Designing an antibody Fv against a putative restriction endonuclease domain

The starting design was an antibody Fv set against a helix and neighboring strands of its target, a putative restriction endonuclease domain-containing protein from Bacteroidota. All structures here were modeled, and all binding outcomes were predicted from them rather than measured.

Target: MLPEGTLSEVINNVLYMSPAPNFELQRLLSRLFTIMNVYIMENNLGECVFAPVDVFLGDSSVVQPDIIFIANANTGIIKDGKVKGAPDLIVEVLSGNKKHDLQGKKNLYEASGVQEYFIIHPDSKDVITYYLSNNTFVLQESKKEKIKSKILRKTISFL

Starting design: VH: EVQLVQSGAEVKKPGSSVKVSCKASGGSLSISEVSWVRQAPGQGLEWMGGIYPAVQHANYAQKFQGRVTITADESTSTAYMELSSLRSEDTAVYYCARARYLASGEVKFSWGQGTLVTVSS VL: NFMLTQPHSVSESPGKTVTISCTRSSGNIGSSFVYWYQQRPGSAPTTVIYRDDKRPSGVPDRFSGSIDSSSNSASLTISGLKTEDEADYYCQSDDMDTNEEVFGGGTKLTVL

In silico complex, binder last:
Amino acid sequence: MLPEGTLSEVINNVLYMSPAPNFELQRLLSRLFTIMNVYIMENNLGECVFAPVDVFLGDSSVVQPDIIFIANANTGIIKDGKVKGAPDLIVEVLSGNKKHDLQGKKNLYEASGVQEYFIIHPDSKDVITYYLSNNTFVLQESKKEKIKSKILRKTISFL
Amino acid sequence: EVQLVQSGAEVKKPGSSVKVSCKASGGSLSISEVSWVRQAPGQGLEWMGGIYPAVQHANYAQKFQGRVTITADESTSTAYMELSSLRSEDTAVYYCARARYLASGEVKFSWGQGTLVTVSS
Amino acid sequence: NFMLTQPHSVSESPGKTVTISCTRSSGNIGSSFVYWYQQRPGSAPTTVIYRDDKRPSGVPDRFSGSIDSSSNSASLTISGLKTEDEADYYCQSDDMDTNEEVFGGGTKLTVL
């Protein structure tokens, strides 16, 4: 077992080590998180936190999403200082062109019951959006620089 | 109690600009969005834009894009709305508004008293 | 943008109940939170309902908000009407495609 605080993920029993994020990526995430969390707190919608945070999805996967939201009705997944179950909403910024960031994570989150999954391309600022419908992620029209969330009932512009 | 206090009424000529201030008395602007809404005489409420002061991020109604600039100065606890290229149809009362999150979980809403801007042709 | 349509005016007697509707023209009323504002003549608006059905501190519990998905509308209900409730009432919701706040046209409530 790796030391706590290690920047790594396990997806279907396969370990992936992560490099440290660059400043521009962290700046983007900081701005987005600030706007999202202010709105979430103002409206008492649930819990919003940012990486690193371990999210256990079944017995074979632990991920560290960039931002998660857990609605009030779902806060029971927060146990022993860890997240043990699917957050309602996940945001990730691509760290390059890695297939597991697009395919493997998409499949994992879908199977785990994540309701909304947003993927931000760091250069173009395009946001790939998936909403869960009938246990399947349905790809939505891409939005530039915006998170359109049905769960939050808000479109969040972050640039 | 924290109030939003706006600058006084203004009379402007067409083609000029106006800058309306909105000061949070007795506190900071907070991290919450400050919205700007106007009301022409005898008409309803119309959103112009808003700002998140903590990150200086403004959104604008498409109708006003290019003519409106919304800013915030945290050091003076003041938000500003500037409307340029004024026309007679910009004659209205301009309001600022915000929500404030309290530690109790309550949300308090504040509206400024309004600023009448008259654009005389 | 969608429109929020309100009746132009409503009237009712003191002590009675009135309901003011707010119908969304396109998209789903449940997509965004609905807010309600009261504006007495010559005064700034005040918020009487936020997030569909919540009352700010100081707003009497005879004010209530609701959402009806089947008619794609929101409603403000005022029971036990008082003469002080005579005002203009506006609904408001966000357009999530344009990120704009959309107001209804307003309803003049007369308490006879």

Residues are numbered sequentially along each chain, not by an antibody convention. The heavy chain covered the helix: its Ile31, Tyr52 and Val55 lay over target Thr34, Ile35 and Val38, while its Ser32 and Tyr101 met target Glu42. Heavy His57 reached the target's C-terminal residues. The light chain faced a basic patch, where its Asp52, Asp94 and Asp97 formed salt bridges to target Arg153 and nearby lysines, and its Phe33 and Met96 supplied nonpolar contact.

1. In simulations of the complex, the light S31E variant was predicted to bind more favorably than the starting design, and it became the reference. Both serine and glutamate at this CDR-L1 position only grazed target Arg153. A negative charge may have suited the basic patch, but no direct contact explained the gain.

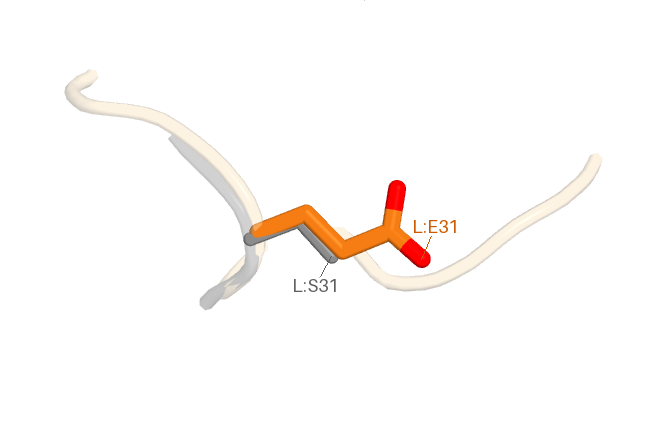
Light S31E, with the old side chain gray and the new one orange; target residues, blue in close-ups, were too distant to be drawn here. Each close-up shows one of several predicted models, with close polar atoms joined by dashes; only those that persist from model to model count as bonds in the text.

2. If light F33L was made, the binder was predicted to bind far better, and this variant became the reference. In CDR-L1, phenylalanine had rested against target Tyr39, Leu45 and Arg153. Leucine kept Tyr39 and Arg153 but exchanged Leu45 for Asn43, at the end of the target helix. The smaller, branched side chain may have fitted this space better, although heavy-chain contacts also shifted.

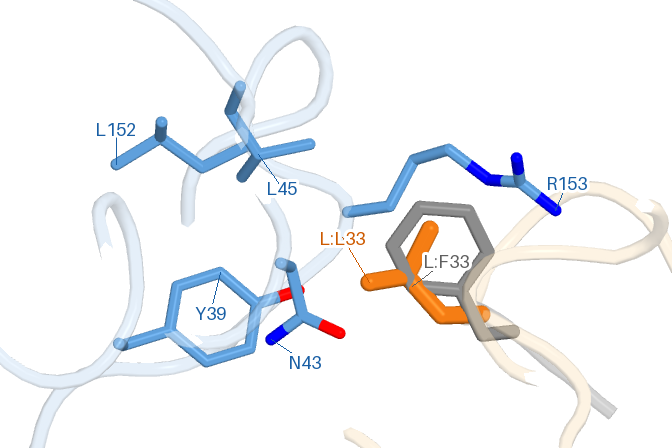
Light F33L with target Tyr39, Asn43, Leu45, Leu152 and Arg153.

3. Bearing heavy H57F, the binder had about the same predicted strength, so the reference stood. This CDR-H2 histidine had hydrogen-bonded to target Arg31 and Ser157. Phenylalanine gave up those bonds but still lay against both residues and target Ile35, Phe158 and Leu159, suggesting that a well-packed ring was sufficient.

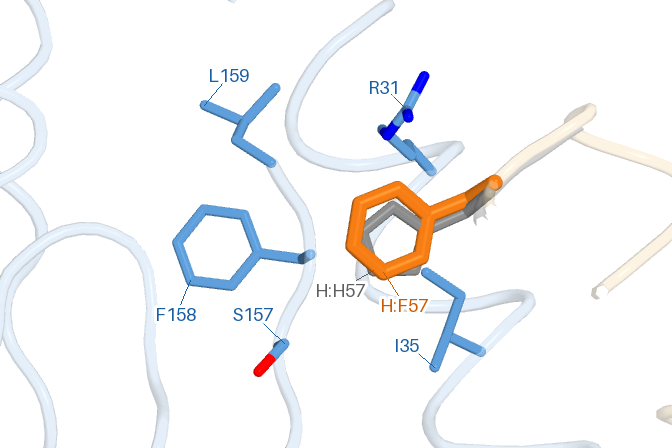
Heavy H57F with target Arg31, Ile35, Ser157, Phe158 and Leu159.

4. With light E31S, the modeled hold on the target was essentially unchanged, and the reference kept glutamate. Neither residue did more than brush target Arg153. This mutation reversed trial 1, so the earlier benefit was no longer evident alongside light Leu33. A gain seen in one background need not persist in another.

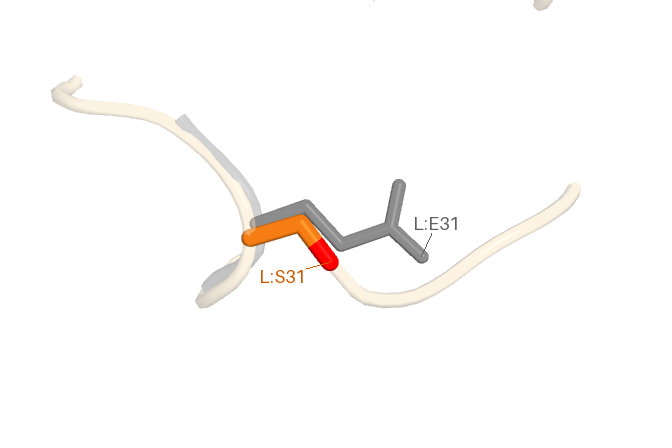
Light E31S, with no target residue near enough to be drawn.

5. Binding computed for heavy Y52L was about the same, and the mutation was not kept. The CDR-H2 tyrosine had covered target Ile35 and Val38; leucine covered these and reached target Thr34. This face of the helix apparently accepted an aliphatic partner as readily as an aromatic one.

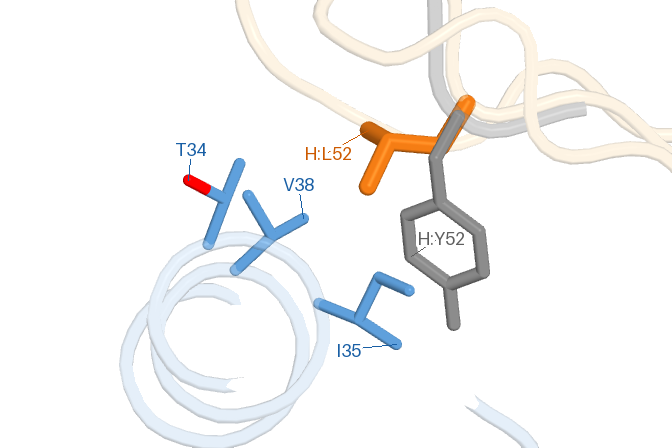
Heavy Y52L with target Thr34, Ile35 and Val38.

6. The heavy Y101F variant was predicted to bind about as strongly as the reference, which stayed in place. Either ring leaned from CDR-H3 onto target Met41, so the tyrosine hydroxyl seemed to contribute little.

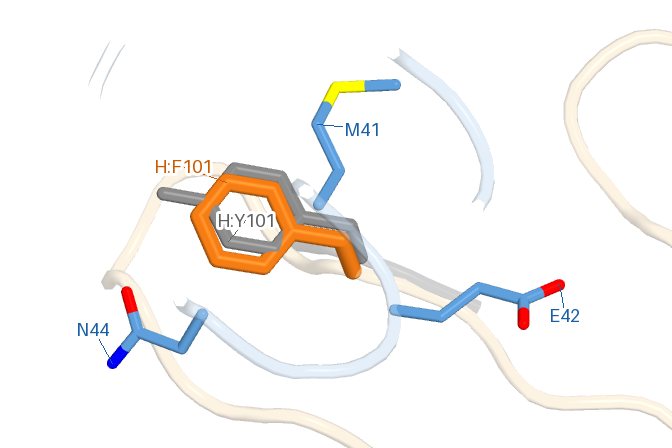
Heavy Y101F with target Met41, Glu42 and Asn44.

7. In simulations, the light L33P variant was predicted to bind far less favorably than the reference and was dropped. Proline retained contact with target Arg153 but lost leucine's contacts with target Tyr39 and Asn43. It was probably too short to reach the helix, and its constrained backbone may also have disturbed CDR-L1.

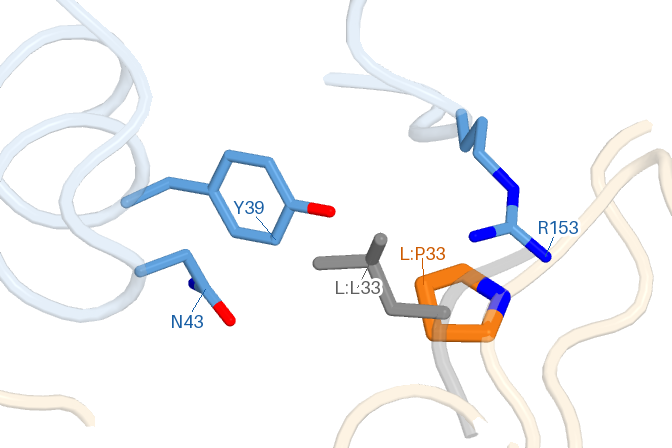
Light L33P with target Tyr39, Asn43 and Arg153.

8. If light Y35N was made, the binder was expected to bind far worse, so tyrosine stayed. This CDR-L1 residue had hydrogen-bonded to target Asn43, whereas asparagine found no lasting contact. Asparagine can also form hydrogen bonds, so the likely problem was its lack of reach and bulk.

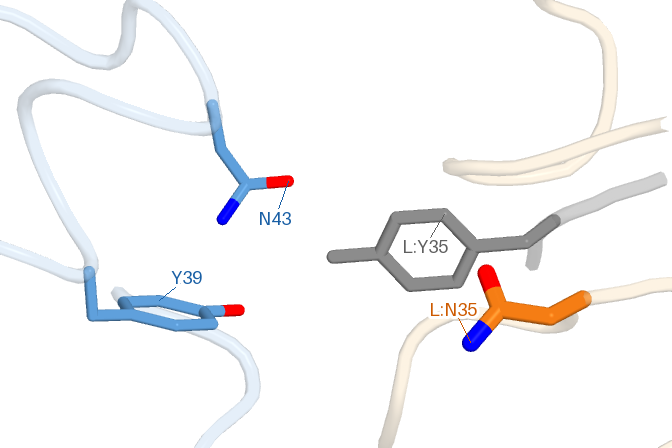
Light Y35N with target Tyr39 and Asn43.

9. Bearing heavy S32I, the binder showed little change in predicted strength, and serine was retained. Both residues merely skimmed target Val38 from CDR-H1. The added hydrophobic surface presumably brought no benefit because so little of it met the target.

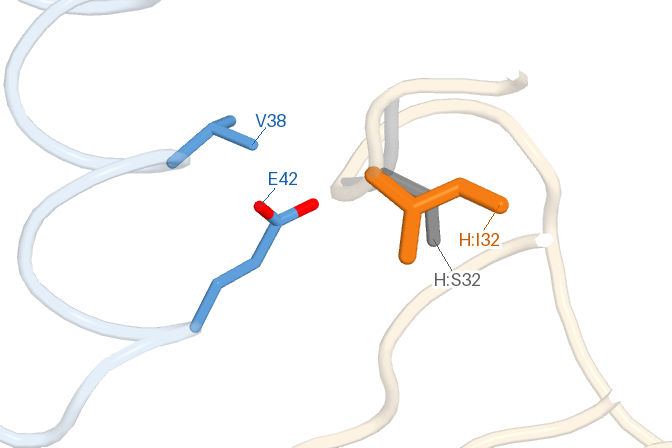
Heavy S32I with target Val38 and Glu42.

10. With light R51K, the predicted hold loosened, and the reference stood. The CDR-L2 arginine had hydrogen-bonded to the backbone of target Asn43 and Asn44 while lying against Asn43 and Leu45. Lysine kept the Asn44 bond and the Leu45 contact but let go of Asn43. Since charge was conserved, the loss pointed to arginine's broad guanidinium group, which can bridge neighboring carbonyls.

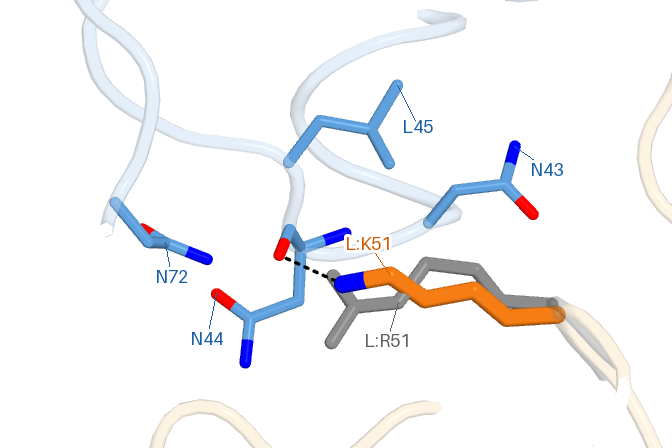
Light R51K with target Asn43, Asn44, Leu45 and Asn72.

11. Binding computed for light L33T was far weaker, and leucine stayed. Like proline, threonine touched target Arg153 but lost target Tyr39 and Asn43. A similar result without proline's backbone constraint supported the idea that this position needed enough nonpolar length to reach the helix.

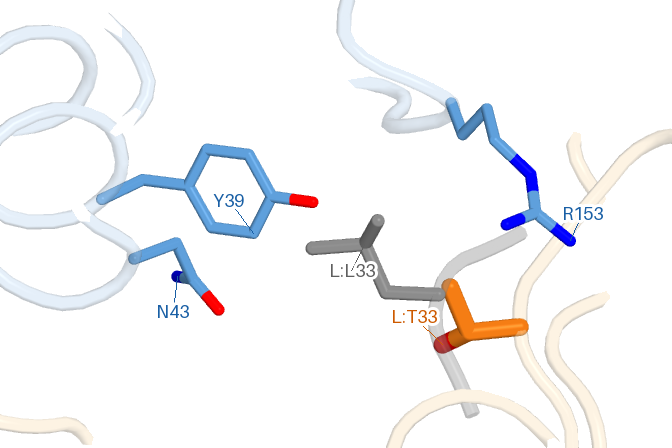
Light L33T with target Tyr39, Asn43 and Arg153.

12. The heavy V55E variant was predicted to bind much less strongly and was discarded. From CDR-H2, valine had nestled against target Arg31, Thr34 and Ile35, with its backbone hydrogen-bonded to Arg31. Glutamate lost that bond and the Ile35 contact, and formed no salt bridge with the arginine. The same bond had vanished without net cost in trial 3, making lost nonpolar packing or a poorly accommodated charge the likelier cause.

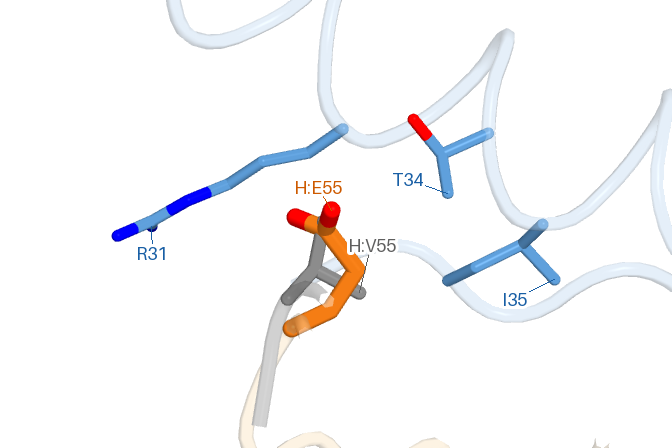
Heavy V55E with target Arg31, Thr34 and Ile35.

13. In simulations, the light Y50H variant was predicted to bind far less favorably than the reference and was not kept. This framework tyrosine, just before CDR-L2, had pressed against target Asn43. Histidine made no stable contact, and neighboring light Arg51 lost its contact with target Leu45. The larger ring may have both covered the helix end and positioned its neighbor.

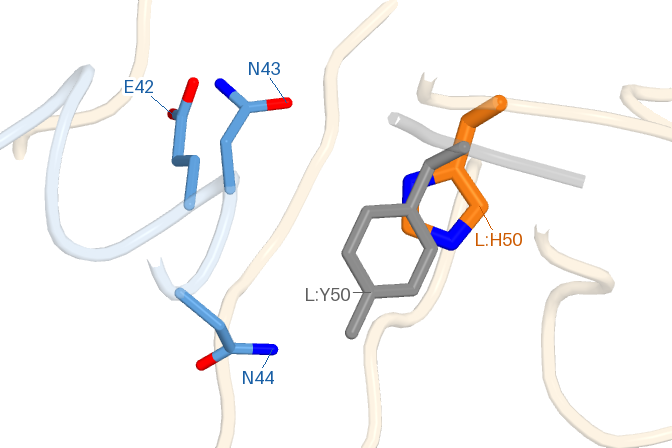
Light Y50H with target Glu42, Asn43 and Asn44.

14. If light R51Y was made, the binder was predicted to bind far worse, so arginine stayed. The modeling did not settle on a reliable arrangement of the complex, so no new contacts could be read. A rigid, neutral ring may have been unable to replace arginine's bonds to the backbone of target Asn43 and Asn44.

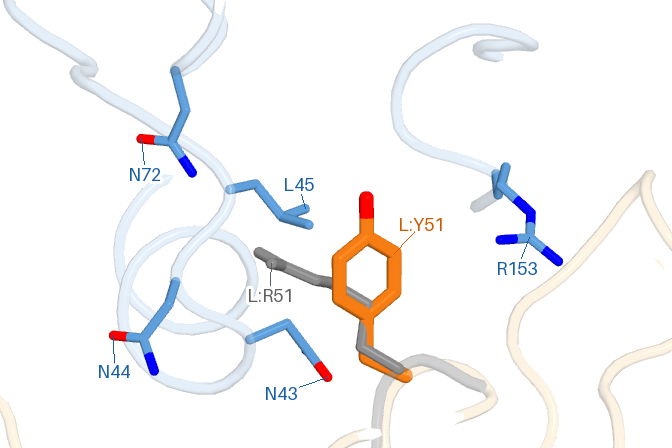
Light R51Y with target Asn43, Asn44, Leu45, Asn72 and Arg153.

15. Bearing light R51Q, the binder was expected to bind much less strongly, and the reference was retained. Glutamine touched and hydrogen-bonded to target Asn43 but lost target Asn44 and Leu45, while light Tyr50 also slipped off Asn43. Lysine and glutamine each reproduced only part of arginine's role, and lysine's milder penalty suggested that length or positive charge helped.

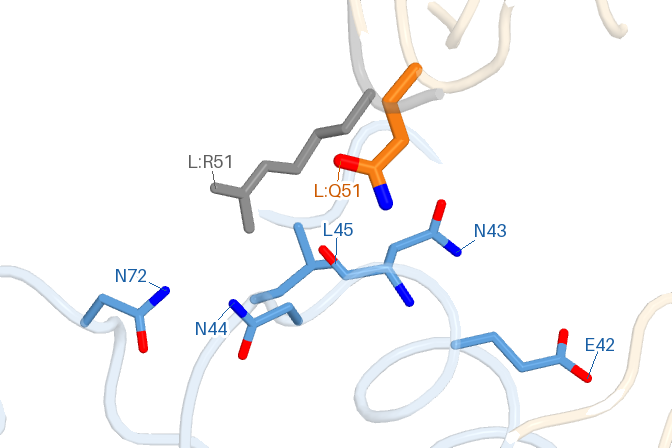
Light R51Q with target Glu42, Asn43, Asn44, Leu45 and Asn72.

16. With heavy E33R, the predicted hold tightened, and this variant became the reference. The CDR-H1 glutamate had sat close to target Glu42, placing like charges together. Arginine removed that pairing and made a backbone hydrogen bond to Glu42. Relief of repulsion and the new bond plausibly explained the gain, although no salt bridge appeared.

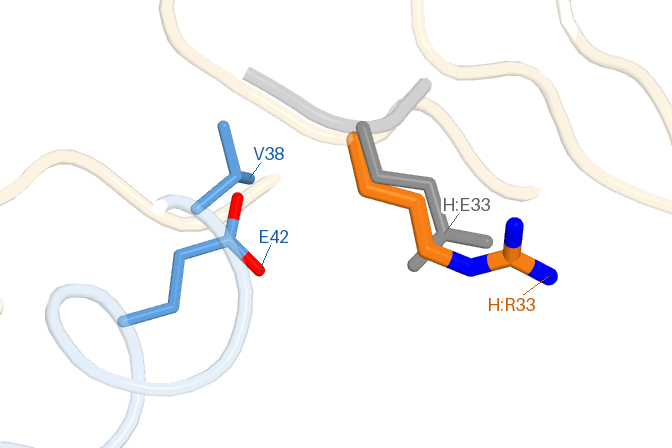
Heavy E33R with target Val38 and Glu42.

The best design overall came from trial 16 and carried light S31E, light F33L and heavy E33R. It was predicted to bind far better than the starting design, with a confidently modeled interface.

Final design: VH: EVQLVQSGAEVKKPGSSVKVSCKASGGSLSISRVSWVRQAPGQGLEWMGGIYPAVQHANYAQKFQGRVTITADESTSTAYMELSSLRSEDTAVYYCARARYLASGEVKFSWGQGTLVTVSS VL: NFMLTQPHSVSESPGKTVTISCTRSSGNIGESLVYWYQQRPGSAPTTVIYRDDKRPSGVPDRFSGSIDSSSNSASLTISGLKTEDEADYYCQSDDMDTNEEVFGGGTKLTVL

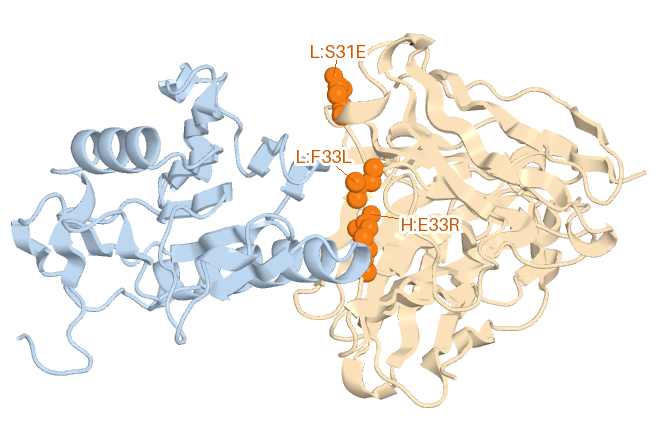
The whole final complex, with the target pale blue, the binder pale orange and the side chains that differ from the start as orange spheres.

Taken together, the predictions favored a binder that closely surrounded the end of the target helix at Asn43. This called for leucine at light position 33, tyrosines at light positions 35 and 50, and arginine at light position 51 to engage the target backbone. Along the helix, they favored nonpolar valine at heavy position 55 against target Ile35, and arginine over glutamate at heavy position 33 beside target Glu42. Light Asp52, Asp94 and Asp97 paired with target Arg153, Lys154 and Lys148, respectively, and light Met96 lay on the same patch, although no trial tested these positions.

The predictions left room for tyrosine or leucine at heavy position 52, for either ring tried at heavy positions 57 and 101, and for variation at the peripheral heavy position 32 and, with light Leu33 present, light position 31. They argued against acidic residues facing the helix, against proline or threonine at light position 33, and against shortening the tyrosines or replacing the arginine around target Asn43, even with lysine.